The target is a type IV restriction endonuclease Mrr domain-containing protein from Pasteurellaceae.

Target sequence: MDFSFIGLKTIWLIEAKYWNQKIDKNTVSAFMHRVNETCADKGIIISKKGFQTGAFEAAENSNILLRTFEELKKETEHYTLTNILHSYENRFNILEARYWSHSKQIRQKYNLRGYIEDDTEFSGFVLLGKIQNVIENIKHVAYPINLTIPQLTQIGEVQANNLQQAINWLNLSLNFLDEKLILAEVEMQKNNDFLPKLYYPAVSIIKSIYEHIKLYD

Starting minibinder: MEKEDGLRILWRLIAETDDDPELEAQAQRAYDAAESAPDDEVELVLPPRLRAVLRGLARDDRR

This is the structural model for those sequences.
Amino acid sequence: MDFSFIGLKTIWLIEAKYWNQKIDKNTVSAFMHRVNETCADKGIIISKKGFQTGAFEAAENSNILLRTFEELKKETEHYTLTNILHSYENRFNILEARYWSHSKQIRQKYNLRGYIEDDTEFSGFVLLGKIQNVIENIKHVAYPINLTIPQLTQIGEVQANNLQQAINWLNLSLNFLDEKLILAEVEMQKNNDFLPKLYYPAVSIIKSIYEHIKLYD
Amino acid sequence: MEKEDGLRILWRLIAETDDDPELEAQAQRAYDAAESAPDDEVELVLPPRLRAVLRGLARDDRR
Repeated sequence: MDFSFIGLKTIWLIEAKYWNQKIDKNTVSAFMHRVNETCADKGIIISKKGFQTGAFEAAENSNILLRTFEELKKETEHYTLTNILHSYENRFNILEARYWSHSKQIRQKYNLRGYIEDDTEFSGFVLLGKIQNVIENIKHVAYPINLTIPQLTQIGEVQANNLQQAINWLNLSLNFLDEKLILAEVEMQKNNDFLPKLYYPAVSIIKSIYEHIKLYD
Repeated sequence: MEKEDGLRILWRLIAETDDDPELEAQAQRAYDAAESAPDDEVELVLPPRLRAVLRGLARDDRR
């Protein structure tokens, strides 16, 4: 079975044991021999009931992982959540940098920031704050997550009871903000109002994006 | 807090106060001070008016 990590291909030998008893030292040693004979880079034994102390000693400082099915499930879920959240955090950071690169007057002129007295107008910093709050609640597994956006038209459902529902809301909300920004930035260019101020760390985050927009005019 | 987090907060304050030259200058001075600090952590000590702006931007913390 092949796995990639940082673009490197590794070969894993996997053995699953559905025994009603813990895996002993001899079982681990036999597996280690098979890993070597097949020239696999790593091996994993997956056990229903776990491993005896001698099994852990036999696998110590080796290329063999000993896992229960429950341990592997938790690790796989954690790795997947981390990768999913990393992608959404990167997108959030880009949109946040784009939003704040425009002056207050420009943000108001192009429907990115409402006035205090008009609670039905879109204000991007309110949506940015809610998105950040939802990402943090996902990290802390704080379900149910409140998705209401006070003073703005509601996007999607008002509650997420699981990761998939929270991710769906993040997609809708990030897309909505991105569309608002794209429309505003196109109109800014038409009116010679595209004058973003790029501060550290925004310079490294959004410079290439703004150069791309310029290239297609 | 981490220096980069502090700089992001100060950048938002500059962008939210750029219609008030005195207040923007205060935010810019705070940004320049934090950026030039030698450590990788920073403490933001903000004048009352800037703290009020920051609280307005963070009004989403109860949602």

Every structure and binding outcome here is computed from a predicted interface, not measured.

## Mutant 1

What does p.Glu4Asp/p.Ile14Arg/p.Asp61Val do to the starting binder?

Result: Predicted binding is improved, and this becomes the parent sequence. In binder helix 3, Asp61 has no steady partner, whereas valine rests against target Phe125 and Gly129. In helix 1, position 4 loses its hydrogen bond to target Tyr200, and position 14 leaves target Tyr199 for the like-charged Lys197. The new nonpolar contact may outweigh these apparent costs, though no mutation is tested alone.

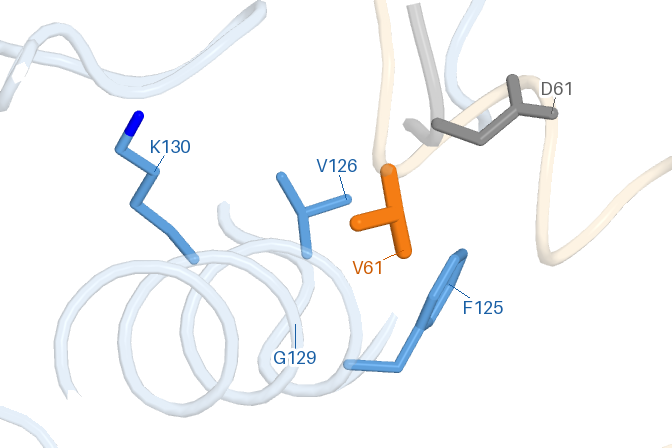
p.Asp61Val near target Phe125 and Gly129, with the old side chain gray, the new orange and target residues blue. Here and below, any dashes link polar atoms that lie close in one sampled model; the text follows the consensus of the predictions, so the two can differ.

## Mutant 2

How does p.Arg14Ile/p.Ala34Val/p.Gly56Arg compare?

Result: Predicted binding is much weaker, so the parent sequence stays. Ile14 returns to target Tyr199, Val34 in helix 2 remains out of contact, and Arg56 in helix 3 gains a salt bridge to target Glu117. These seemingly favorable contacts do not explain the loss.

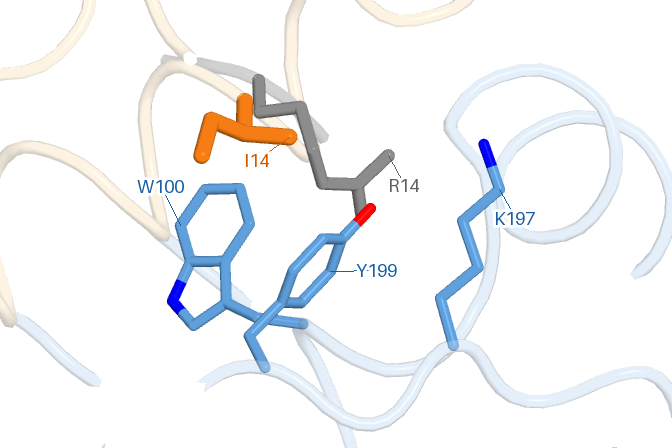
p.Arg14Ile beside target Lys197 and Tyr199.

## Mutant 3

What about p.Gln26Glu/p.Gly56Arg/p.Asp60Ala?

Result: A large predicted gain makes this the new parent sequence. Unlike glycine, Arg56 reaches target Ile116 and pairs with Glu117, despite the target's positive Arg113 nearby. Ala60 gives up target Ile116 but keeps Phe125, and position 26 remains unengaged. Binder Arg63 now bonds to the target's Ile116 backbone and Asp119. A more positive helix 3 plausibly suits this acidic target loop, although mutant 2 shows that Arg56 guarantees nothing.

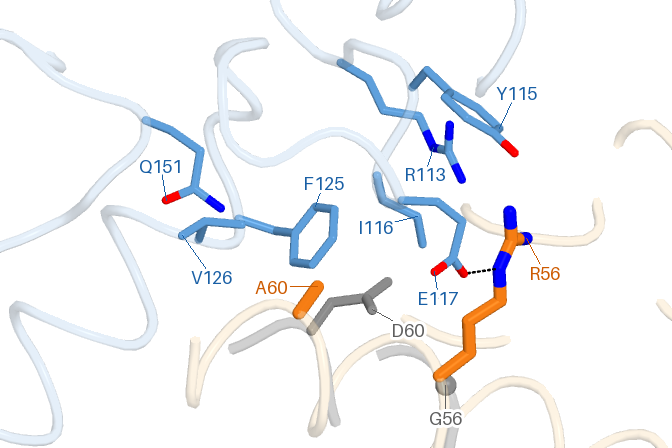
p.Gly56Arg/p.Asp60Ala with target Ile116, Glu117 and Phe125.

## Mutant 4

What follows from p.Arg8Lys/p.Glu16Ile/p.Glu35Arg?

Result: Predicted binding is sharply reduced. In the parent sequence, Arg8 bonds to target Asn93 and Glu96, Glu16 pairs with target Arg107 and Arg113, and Glu35 hydrogen-bonds to target Tyr199. Isoleucine cannot form salt bridges, a likely cost, but the mutant cannot be placed reliably, so its contacts are unknown.

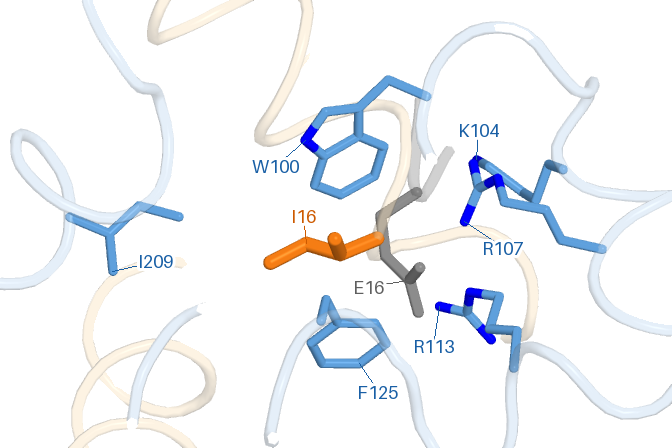
p.Glu16Ile among target Lys104, Arg107 and Arg113.

## Mutant 5

How does p.Arg12Leu/p.Glu16Tyr/p.Arg56Asn fare?

Result: It is expected to hurt greatly. Neutral side chains replace three charged ones, including Arg12, which lies against target Trp100 and pairs with Glu96. No dependable binding geometry emerges, perhaps because helices 1 and 3 both lose salt bridges.

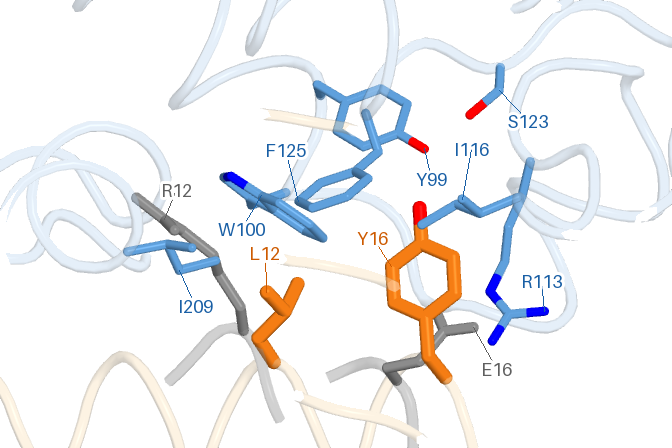
p.Arg12Leu/p.Glu16Tyr near target Trp100 and Arg113.

## Mutant 6

What happens with p.Arg8Lys/p.Arg12Phe/p.Glu35Pro?

Result: The predicted loss is large. The binder docks differently: positions 8 and 12 abandon target Glu96, Lys8 bonding to target Gln151 and Phe12 settling around target Ile116 and Phe125. Pro35 loses target Tyr199 and may distort helix 2. The new packing apparently cannot replace the old arrangement.

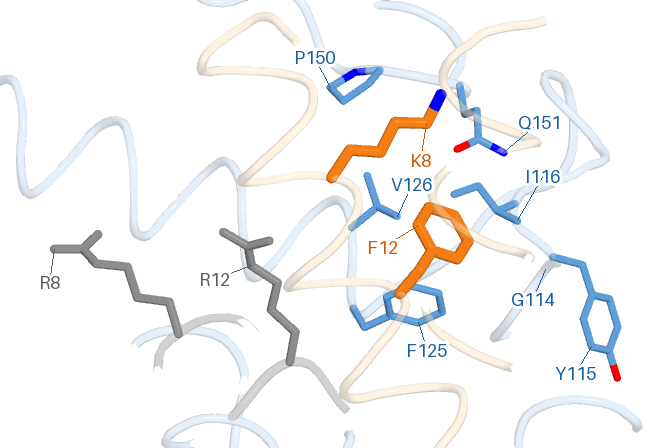
p.Arg8Lys/p.Arg12Phe by target Ile116, Phe125 and Gln151, with the old binder superimposed on the new pose.

## Mutant 7

Where does p.Arg8Met/p.Arg12Leu/p.Arg56Asp lead?

Result: Predicted binding is far weaker. The binder shifts, with Met8 and Leu12 exchanging salt bridges to target Glu96 for nonpolar contacts around target Ile205. Asp56 faces target Glu117 with the same charge, probably turning attraction into repulsion.

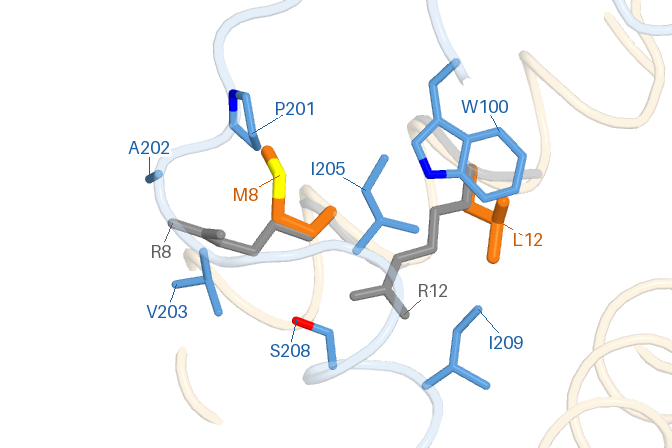
p.Arg8Met/p.Arg12Leu near target Trp100 and Ile205, with the old binder overlaid on the new pose.

## Mutant 8

What would you expect of p.Tyr31Leu/p.Arg56Gly/p.Ala60Asp?

Result: It brings a large predicted loss. Leu31 lacks the tyrosine's contact with target Tyr199, and Gly56 releases target Ile116 and Glu117, while Asp60 still touches target Phe125. Undoing two mutations from mutant 3 may matter, but cannot be separated from losing the aromatic ring.

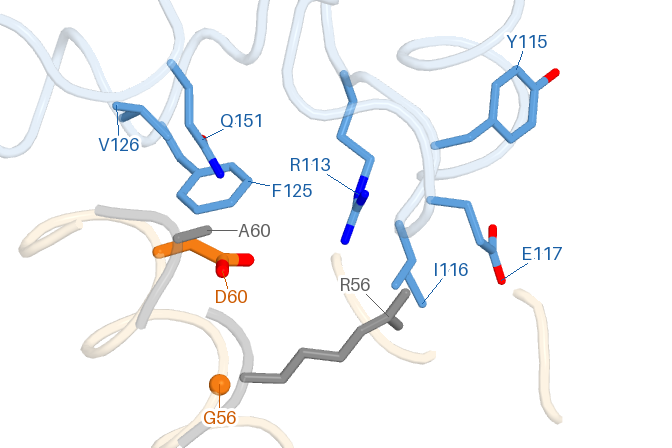
p.Arg56Gly/p.Ala60Asp beside target Ile116, Glu117 and Phe125.

## Mutant 9

Which way does p.Arg8Lys/p.Glu16Arg/p.Leu57Tyr move the prediction?

Result: Predicted binding is greatly reduced. Arg16 reverses the charge facing target Arg107 and Arg113, Lys8 offers fewer hydrogen-bond donors than arginine, and tyrosine enlarges a side chain that meets target Phe125. Repulsion is a plausible cause, though the mutant's placement is too uncertain to tell.

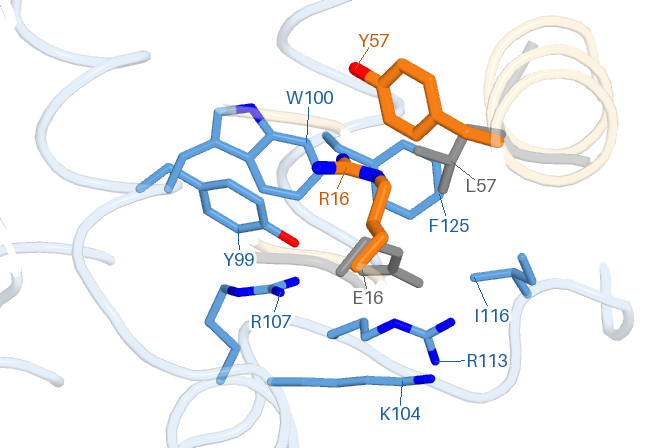
p.Glu16Arg/p.Leu57Tyr laid onto the earlier pose, with target Arg107, Arg113 and Phe125.

## Mutant 10

And p.Arg12Ile/p.Asp18Ala/p.Arg63Leu?

Result: This combination is expected to hurt badly. Nonpolar side chains cannot reproduce the salt bridges from Arg12 and Arg63 to target Glu96 and Asp119, or the hydrogen bond from binder loop residue Asp18 to the target's Lys104 backbone. That may be why no convincing complex is modelled.

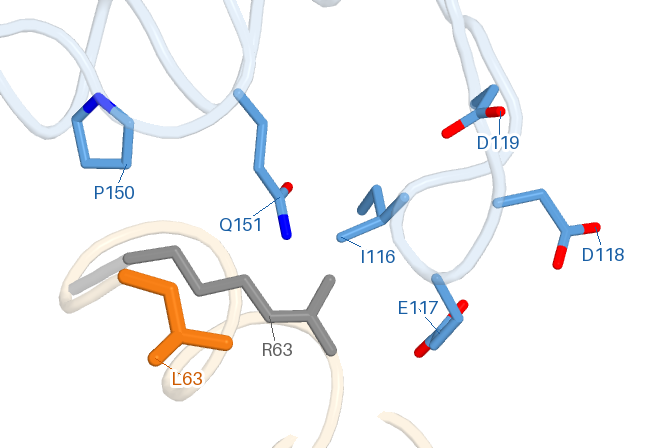
p.Arg63Leu near target Ile116, Glu117 and Asp119.

## Mutant 11

What is the effect of p.Glu16Asp/p.Asp18Thr/p.Glu35Val?

Result: Predicted binding is much weaker, and the docking is unresolved. Asp16 keeps its charge but may be too short to reach target Arg107 and Arg113. The other mutations remove carboxylates that bond to target Lys104 and Tyr199, so length alone cannot be blamed.

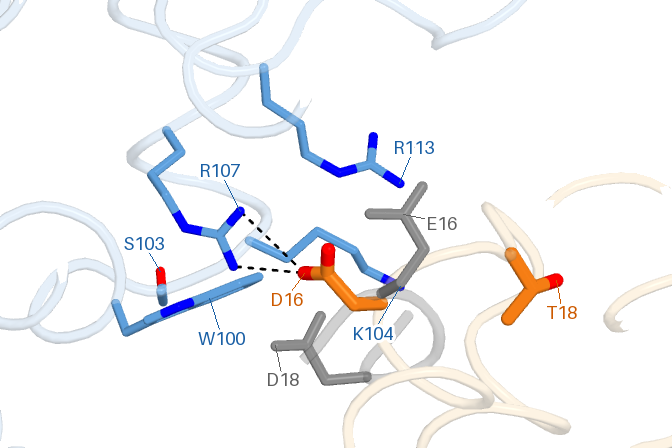
p.Glu16Asp/p.Asp18Thr with target Ser103, Lys104 and Arg107.

## Mutant 12

How does the binder respond to p.Glu35Asp/p.Arg56His/p.Arg63Phe?

Result: There is a large predicted loss. The shorter Asp35 misses target Tyr199. His56 touches target Ile116 and Phe125 without bridging to Glu117, and Phe63 leaves the acidic loop to graze the target near Lys130. Rings seem poor substitutes for these positive charges.

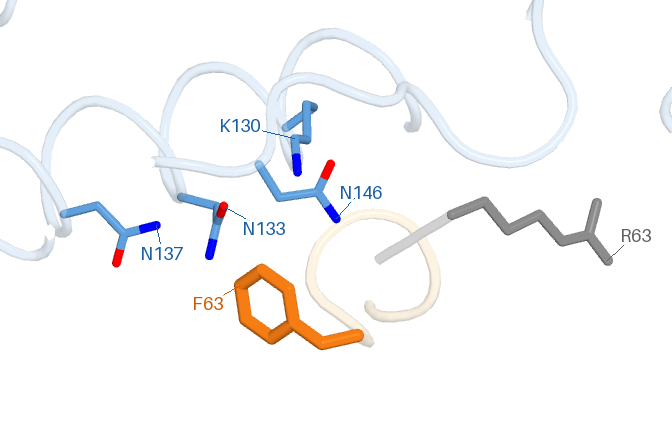
p.Arg63Phe near target Lys130, Asn133 and Asn146, with the old binder superimposed on the new pose.

## Mutant 13

What comes of p.Arg12Leu/p.Arg14Lys/p.Arg63Lys?

Result: Predicted binding is steeply reduced. As in mutant 7, the binder shifts and Leu12 meets target Ile205 and Ile209. Even the unchanged Arg8 loses its bridge to target Glu96, suggesting that Arg12 helps position helix 1. Lys14 has no lasting contact, and Lys63 gives up target Asp119, only brushing Pro150.

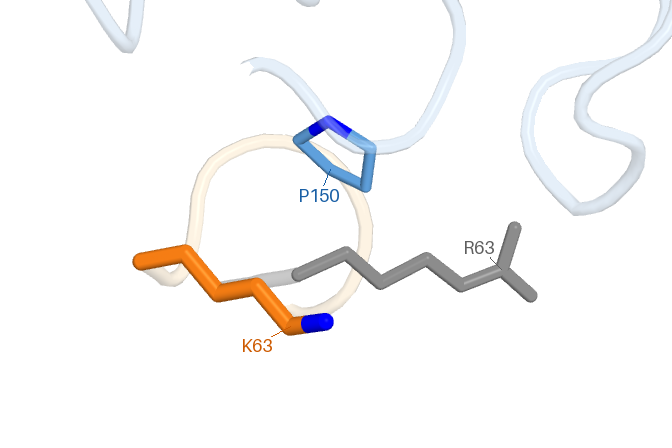
p.Arg63Lys beside target Pro150, with the old binder overlaid on the new pose.

## Mutant 14

Does p.Arg14Leu/p.Arg56Gly/p.Leu57Gly help or hurt?

Result: It is expected to hurt severely. In a shifted complex, Leu14 trades proximity to target Lys197 for contact with Tyr199. Gly56 loses target Ile116 and Glu117, however, and Gly57 scarcely reaches target Phe125. Adjacent glycines may also loosen helix 3.

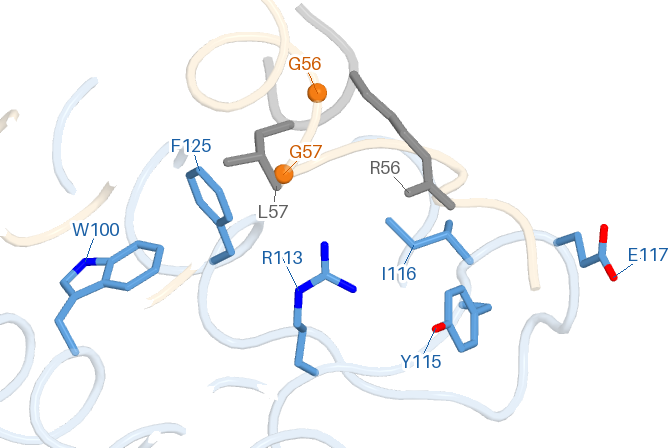
p.Arg56Gly/p.Leu57Gly by target Ile116, Glu117 and Phe125.

## Mutant 15

What does p.Arg14Asn/p.Glu35Arg/p.Arg56Glu do?

Result: Predicted binding is far weaker. Asn14 removes a positive charge near target Lys197, but Arg35 replaces a partner of target Tyr199, and Glu56 could repel target Glu117. Without a trustworthy model of the complex, these remain inferences.

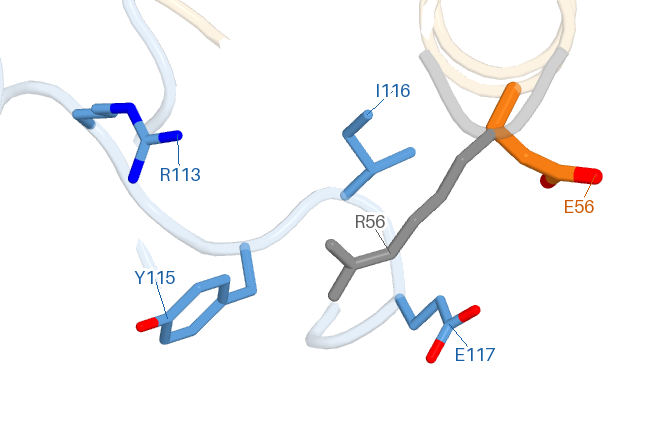
p.Arg56Glu near target Arg113, Ile116 and Glu117.

## What the target wants

The best design is mutant 3, with much stronger predicted binding than the start. It carries p.Glu4Asp/p.Ile14Arg/p.Gln26Glu/p.Gly56Arg/p.Asp60Ala/p.Asp61Val.

Final sequence: MEKDDGLRILWRLRAETDDDPELEAEAQRAYDAAESAPDDEVELVLPPRLRAVLRRLARAVRR

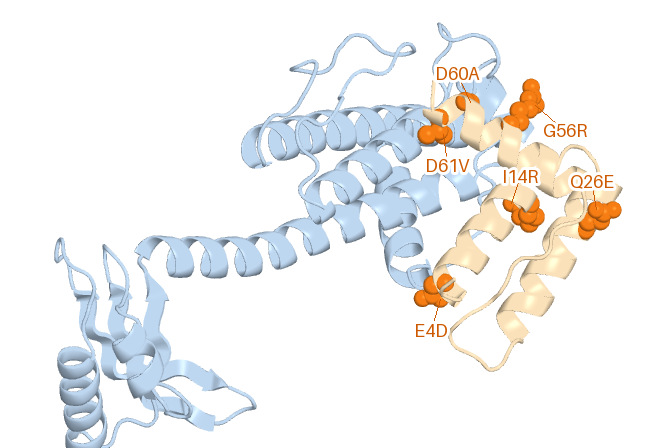
The final complex, with the target pale blue, the binder pale orange and side chains that differ from the start as orange spheres.

Because mutations always come in groups, individual roles are inferred. Along binder helix 1 and the following loop, the predictions favor matched charges: Arg8 and Arg12 at target Glu96, Glu16 at target Arg107 and Arg113, and Asp18 and Asp19 at target Lys104. Around target Tyr199, they favor the binder's aromatic Trp11 and Tyr31, with Glu35 long enough to hydrogen-bond.

At the binder's other end, they favor nonpolar Leu57, Ala60 and Val61 against target Phe125, and Arg56 and Arg63 for the target loop bearing Glu117 and Asp119. They disfavor combinations that reverse or shorten these charged side chains, trade salt bridges for hydrophobic bulk, or put glycine or proline at contacting helix positions.